Target: DUF1572 domain-containing protein from Hydrotalea.

Target sequence: MAMAGKIIVMVDDIQQALVQTCLFYWQENVKKTEYCFTLLSEQQVWQQYNTVSNSIGNLVLHLCGNISQYILATLGAQGFQRNRNAEFEQKPQLSKAALLKQLNAVLEAAVQIANNCSSDCLLKNYSVQIYEMSGIAILVHVTEHFSYHTGQIALLTKQMTGKDLGFYAFLT

Starting minibinder sequence: GAFSFLQQLFALRRNPAALREFLDERFGPGSEEAEILFQLINDVADDDDFGFSPEEQFALHMRRASPKNRQVVLDALAEE

Backbone model:
Amino acid sequence: MAMAGKIIVMVDDIQQALVQTCLFYWQENVKKTEYCFTLLSEQQVWQQYNTVSNSIGNLVLHLCGNISQYILATLGAQGFQRNRNAEFEQKPQLSKAALLKQLNAVLEAAVQIANNCSSDCLLKNYSVQIYEMSGIAILVHVTEHFSYHTGQIALLTKQMTGKDLGFYAFLT
Amino acid sequence: GAFSFLQQLFALRRNPAALREFLDERFGPGSEEAEILFQLINDVADDDDFGFSPEEQFALHMRRASPKNRQVVLDALAEE
């Protein structure tokens, strides 16, 4: 009884640390994306450099689709139909404000779901797309994917504006 | 053959509507093969920015697929 209770508490502490770490990076990535948008015009957000790359606007739609599919639909068991055509249509679809509103709305829902996941939910296996993934693997995937595309958004922003982004200038 | 079929799928990876139509014509709307291949090619397209070829991305996603879904893909390719 006491030994089993100690093991359960240790597992919860590790899972909570993982969840909070994922949430920290999601929130940092949104802040970085929002800052990039303050530097970009409506036209620059939808600019496509070539036929094999994505605009920043399409990357944000892609982020919304990924987070919705993996967190909201899978961990949250919510209904969701992904609009992949919009993720690949390289033309203006939404204003900057509307893109950020959609990303923030999806992220707010995702944070609530992740915060409410029990250890059982995090260790359970889910079917998502063609994969079987644990709740932990889903959180790590979304975190990695969000950070990867935030890096692309930041690089494109620097290339389009010529500005040093200065995300962490206060640390010097 | 399987290689030529995959090349046709890869060529459609950035046009989900055309990809859906192609798969539905070949395997029937709502078939297991069409749905799993549609998702797999969508995942290949999602990773275009990683600098790997569509063939390399296909191999990576096949390794991550559930055993059941991997087998559905392999069986579909064997018929091509």

All structures and binding outcomes described here were predicted by computer rather than measured.

## Variant 1: F50S and H61L

In the starting binder, loop residue F50 grazed target Y148, while H61 in helix 4 lay against target Y131 and hydrogen-bonded to it. With F50S and H61L in place, the binder was predicted to bind about as well as before, so the starting design remained the current lead. S50 still grazed Y148, and L61 only brushed target I130 and Y131. The histidine's hydrogen bond therefore seemed dispensable, unless F50S offset its loss.

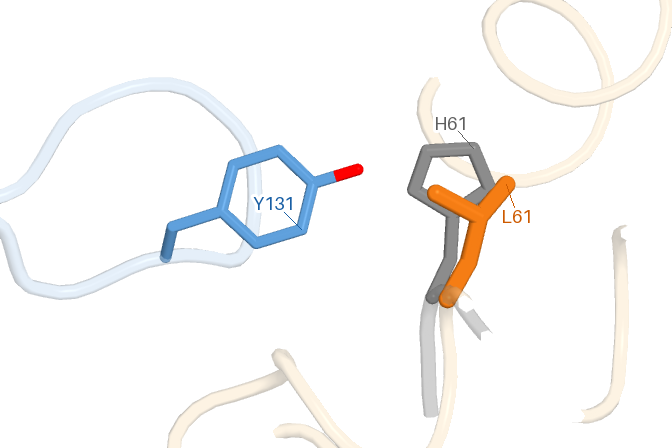
H61L beside target Y131, with the old side chain in gray, the new one in orange and the target in blue. The close-ups each come from a single predicted structure, whose polar contacts are dashed; the discussion ignores those that don't recur across predictions.

## Variant 2: R14D and N42D

Binder loop residue R14 rested on target V52 and F88, and N42 in helix 3 rested on target R84. Changing both to aspartate put the variant behind the current lead in predicted binding, and it was dropped. It could not be placed reliably on the target. Losing the long arginine or adding negative charge may have been responsible.

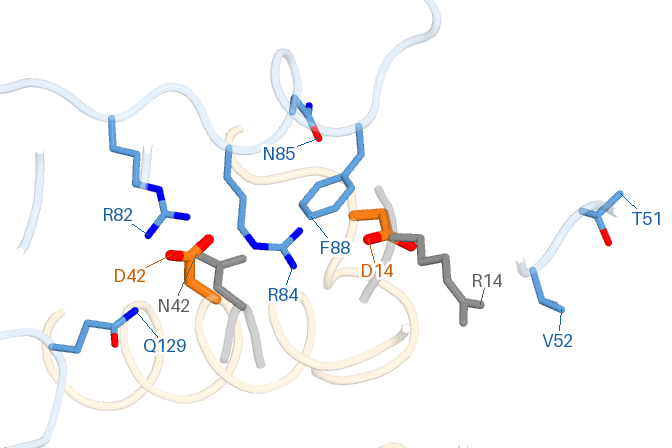
R14D and N42D, with target residues including V52, R84 and F88.

## Variant 3: D47Y and A65V

D47 in binder helix 3 had no consistent partner, and loop residue A65 sat against target I130. The D47Y and A65V variant showed improved predicted binding and became the current lead.

Y47 hydrogen-bonded to target E144 and packed against E144, H145 and Y148, while V65 covered target I130 and Y131. The binder also shifted: its D46 gained hydrogen bonds to target H62, H145 and H149, as its R14 left target F88 and its P16 left target R84 and N85. Tyrosine probably suited this acidic and aromatic patch better than aspartate, though neither substitution was tried alone.

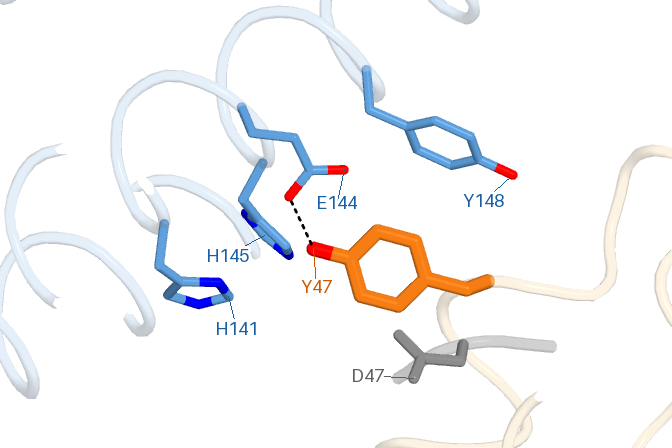
D47Y with target H141, E144, H145 and Y148.

## Variant 4: H61Q and E79R

Binder H61 now only skimmed target Y131, and E79 in helix 5 made no lasting contact. H61Q and E79R moved predicted binding up, and both were carried forward. Q61 likewise skimmed Y131, and R79 found no partner, so their own contacts did not explain the gain. Elsewhere, binder D46 and D49 gained backbone hydrogen bonds with target Y148, while binder Y47 left target H145 and binder R64 lost a backbone bond with target E132.

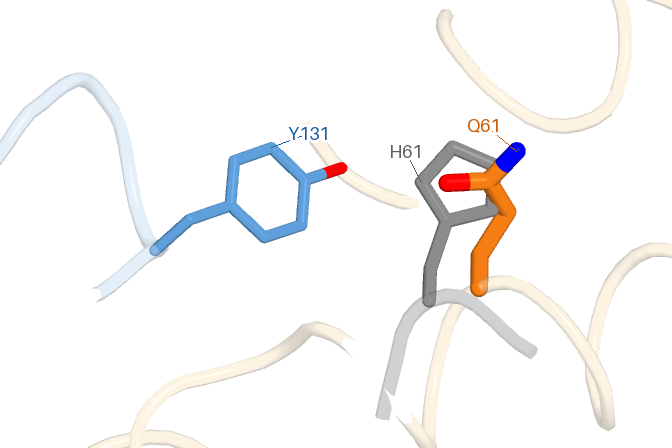
H61Q next to target Y131.

## Variant 5: L40V and D43Q

In binder helix 3, L40 leaned on target I130, and D43 hydrogen-bonded to target Q129 and Y131. The sequence containing L40V and D43Q was predicted to bind far more loosely than the current lead and was discarded. No dependable bound structure emerged. Valine may have been too short to reach I130, and neutral glutamine may have been a poor stand-in for the carboxylate.

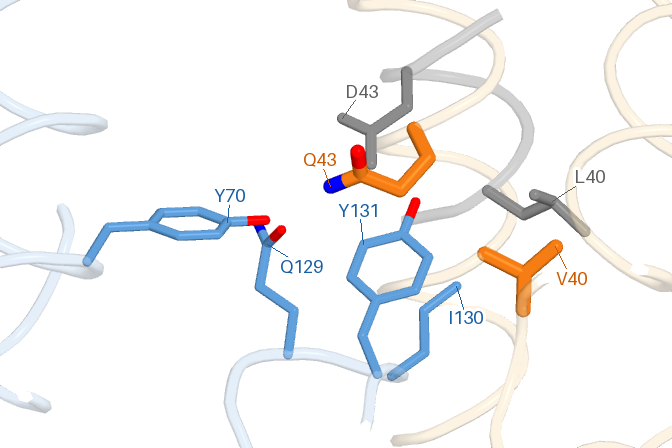
D43Q and L40V with target Y70, Q129, I130 and Y131.

## Variant 6: Q39F, L40M and F50Y

Binder Q39 and L40 both met target I130 from helix 3, while F50 lay against target Y148 and made a backbone hydrogen bond with it. Following Q39F, L40M and F50Y, computed affinity fell steeply, and the current lead stood. The binding geometry was too uncertain to interpret, although larger or differently shaped side chains could have disturbed the fit around I130 or Y148.

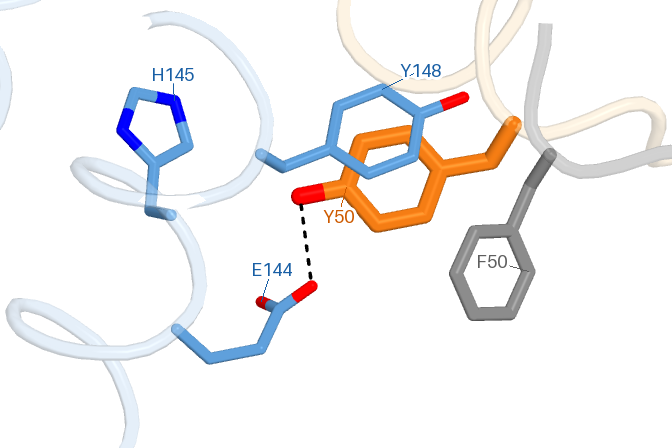
F50Y with target E144, H145 and Y148.

## Variant 7: R20E, F38Q and R64L

On the binder, R20 in helix 2 had no regular partner, F38 in helix 3 brushed target R84 and N85, and R64 in helix 4 rested on target Y131. With R20E, F38Q and R64L, the binder was predicted to bind worse, and none was kept.

E20 grazed N85, Q38 lost touch with the target, and L64 stayed on Y131. Binder S66 gained packing against target E132, while binder D43 lost its hydrogen bond to target Q129. These changes pointed to no single cause.

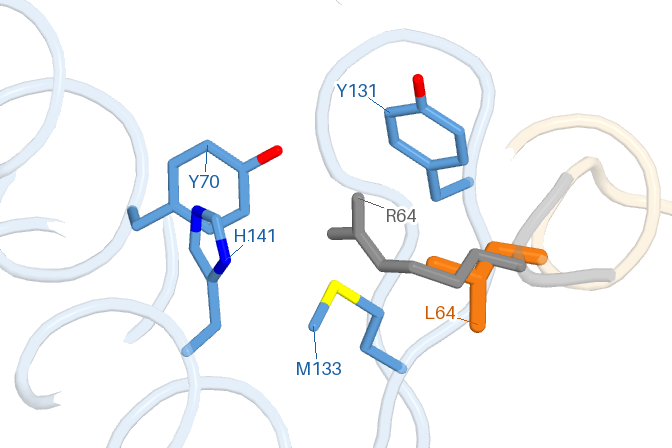
R64L among target Y70, Y131, M133 and H141.

## Variant 8: R20S and Q39V

R20S replaced the binder's unengaged arginine, and Q39V replaced a glutamine lying against target I130. The variant came out about level with the current lead in predicted binding and was not adopted. S20 remained unengaged, while V39 contacted target Q129 and I130, suggesting that a small hydrophobic side chain could do the glutamine's packing. The bond from binder D43 to Q129 disappeared again, here without evident cost.

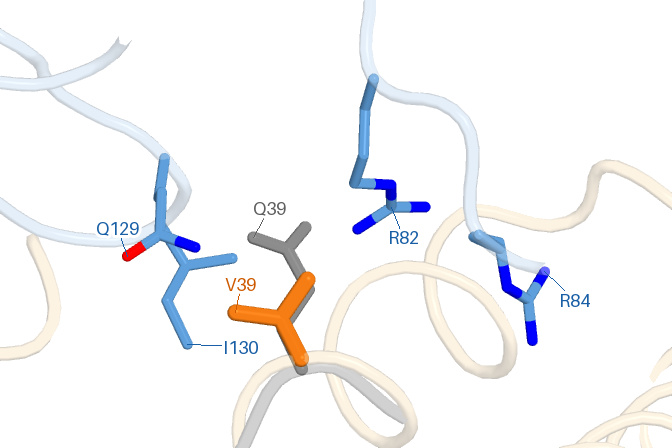
Q39V with target R82, R84, Q129 and I130.

## Variant 9: I36V and F50S

I36 in binder helix 3 touched target I130, and F50 still had its packing and backbone hydrogen bond with target Y148. The I36V and F50S variant showed better modelled binding and became the current lead.

V36 stayed on I130, binder N69 newly packed there too, and S50 kept only a glancing contact with Y148. Trimming position 36 may have let the binder settle around I130. F50S had been part of an earlier neutral pair, but in a different background, so it could also have contributed.

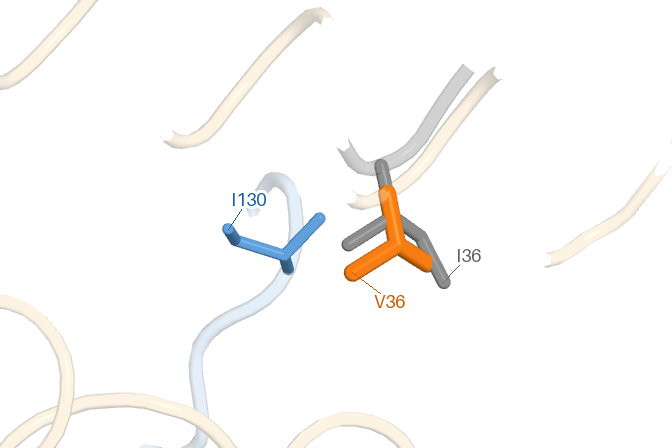
I36V beside target I130.

## Variant 10: Q39H and D46L

Binder Q39 rested on target I130, while D46 lay against target H62 and hydrogen-bonded to H62, H145 and H149. Q39H and D46L sent predicted binding sharply down, and the current lead was retained.

H39 kept the I130 contact and hydrogen-bonded to target Q129. L46 packed against target H62 and F88, but its side chain could not hydrogen-bond to the histidines, probably the main cost. Binder Y47 also lost target E144, and binder D43 lost Q129. New hydrogen bonds from binder R14 to target T51, S53 and N54 did not appear to compensate.

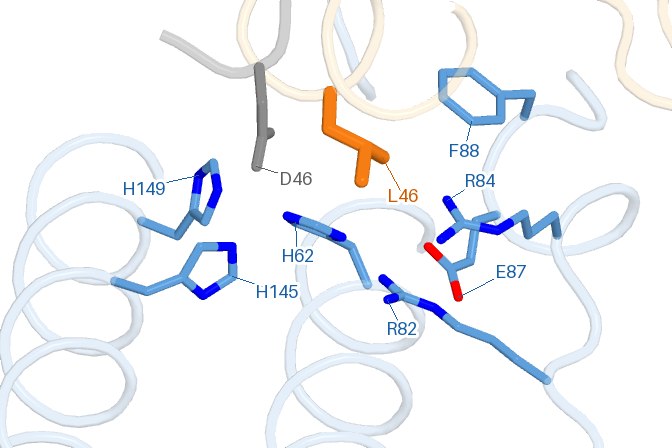
D46L with target residues including H62, F88, H145 and H149.

## Variant 11: V36I and N69F

Binder V36 and N69 both lay against target I130, and N69, in helix 5, also hydrogen-bonded to its backbone. The sequence containing V36I and N69F was predicted to bind more loosely than the current lead and was set aside.

Both new residues contacted I130, but phenylalanine could not supply the hydrogen bond. That loss, the restored bulk at position 36, or both may have mattered. Binder D43 also traded its bond to target Q129 for packing against target Y131, and binder S50 gained a backbone bond with target Y148.

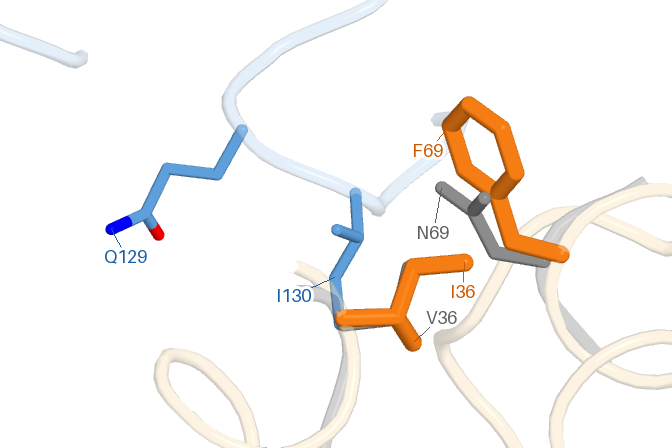
N69F and V36I with target Q129 and I130.

## Variant 12: E33A, N42Q and F52I

Binder N42 sat against target R84, whereas E33 in helix 3 and loop residue F52 had no stable contacts. After E33A, N42Q and F52I, predicted affinity increased, and all three entered the current lead.

Q42 stayed against R84, made a backbone hydrogen bond with it and hydrogen-bonded to target N85. A33 and I52 remained unengaged. Elsewhere, binder D43 packed against target Y131, and binder S50 and R64 gained hydrogen bonds with target Y148 and Y70, respectively. Glutamine's longer reach was a plausible explanation, though it was not isolated.

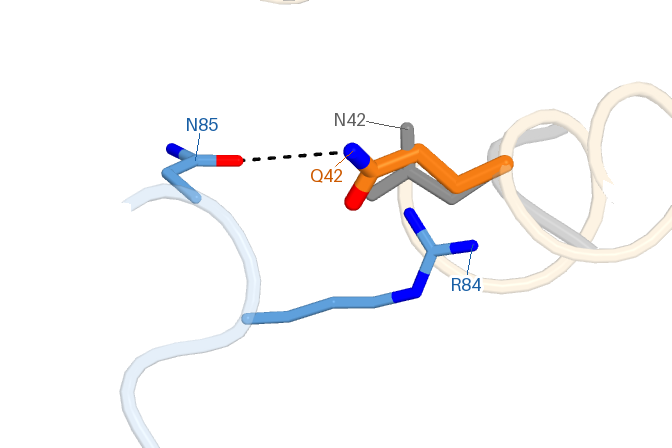
N42Q beside target R84 and N85.

## Variant 13: D46L and R64Y

Binder D46 bonded to target H62, H145 and H149. Binder R64 hydrogen-bonded to target Y70, lay across Y131 and M133, and paired backbones with E132. With D46L and R64Y in place, the binder was expected to bind worse, leaving the current lead unchanged.

L46 packed against target H62, F88 and H149, and Y64 kept the arginine's contacts except the Y70 bond. Binder D43 lost its packing, and Q61 its hydrogen bond, with target Y131. Again, nonpolar contact seemed a poor exchange for the aspartate's bonds.

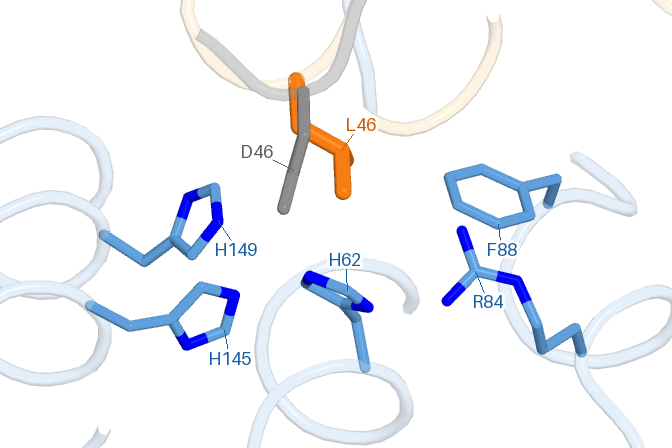
D46L among target H62, R84, F88, H145 and H149.

## Variant 14: D46A and R64L

D46A and R64L replaced the same binder residues, which bonded to the target's histidine cluster and Y70, respectively. This variant came out far behind the current lead in predicted binding and was dropped. A46 only skimmed target H62, Y148 and H149. L64 retained target Y131 and the E132 backbone pairing, but lost Y70 and M133. Alanine offered neither aspartate's polar bonds nor leucine's packing, which may explain the large drop, although R64L could have shared the blame.

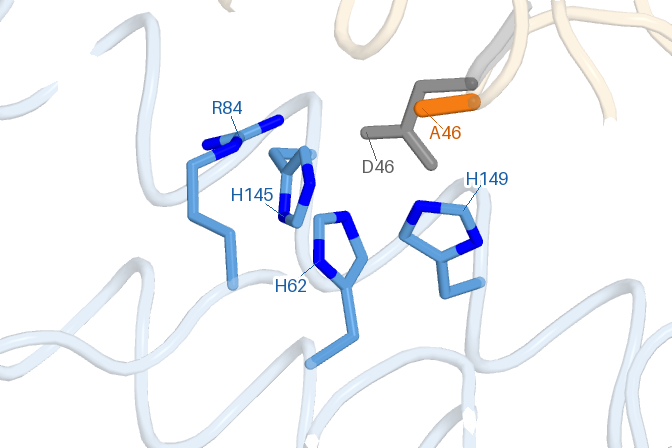
D46A with target H62, R84, H145 and H149.

## Variant 15: Q42N and Y47D

Binder Q42 engaged target R84 and N85, and Y47 engaged target E144 and Y148. Restoring the starting residues with Q42N and Y47D gave greatly reduced predicted binding, so neither was kept.

N42 held R84 but lost N85, and D47 made only a backbone bond with Y148. Binder R64 lost target Y70, E132 and M133, while binder P16, Q39 and V65 gained contacts with target F88, Q129 and I130, respectively. Removing the ring and placing a negative charge near E144 probably hurt, alongside the shorter amide at position 42.

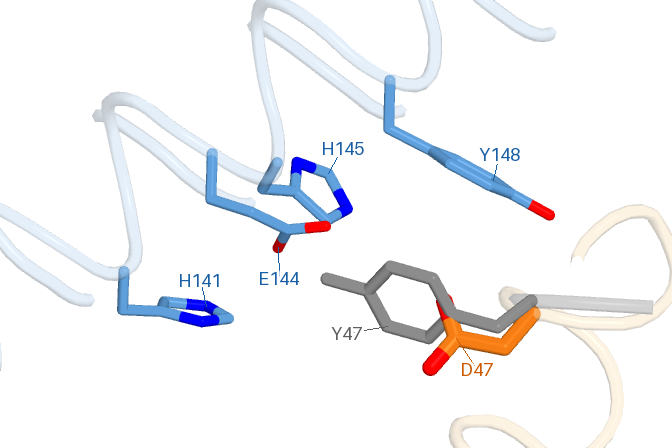
Y47D with target H141, E144, H145 and Y148.

## The final design

Variant 12 was the overall best, with predicted binding far better than the starting design's. It carried E33A, I36V, N42Q, D47Y, F50S, F52I, H61Q, A65V and E79R.

Final sequence: GAFSFLQQLFALRRNPAALREFLDERFGPGSEAAEVLFQLIQDVADYDDSGISPEEQFALQMRRVSPKNRQVVLDALARE

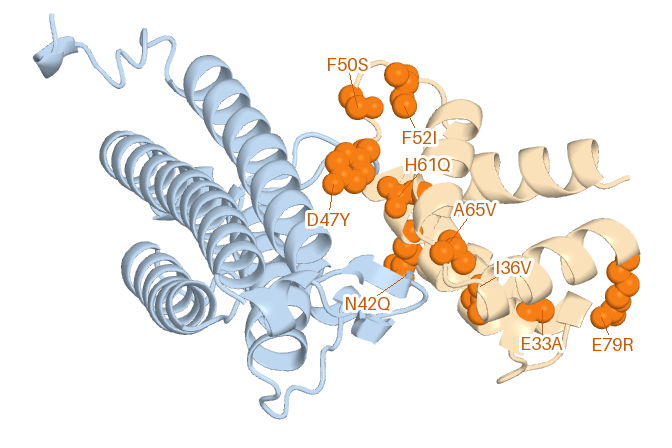
The final complex, with the target in pale blue, the binder in pale orange and side chains that differ from the start as orange spheres.

## What this target wants from a binder

The predictions favored an interface centered on binder helix 3. They preferred aspartate at 46 for target H62, H145 and H149, tyrosine at 47 for target E144 and Y148, and glutamine at 42 for target R84 and N85. Around target I130, they favored compact packing from binder V36, Q39 and L40, with backbone-directed hydrogen bonds from binder S66 and N69. Target Y131 was held by binder D43, Q61, R64 and V65, with the long arginine also reaching target Y70 and M133.

The predictions disfavored every variant with a nonpolar residue at binder position 46 or without arginine at 64. They also argued against aspartate at 47, the paired aspartates at 14 and 42, replacing L40 or D43, and rings at 39 or 69, although valine at 39 was tolerated. Because substitutions always came in groups, each single-position preference remains an inference.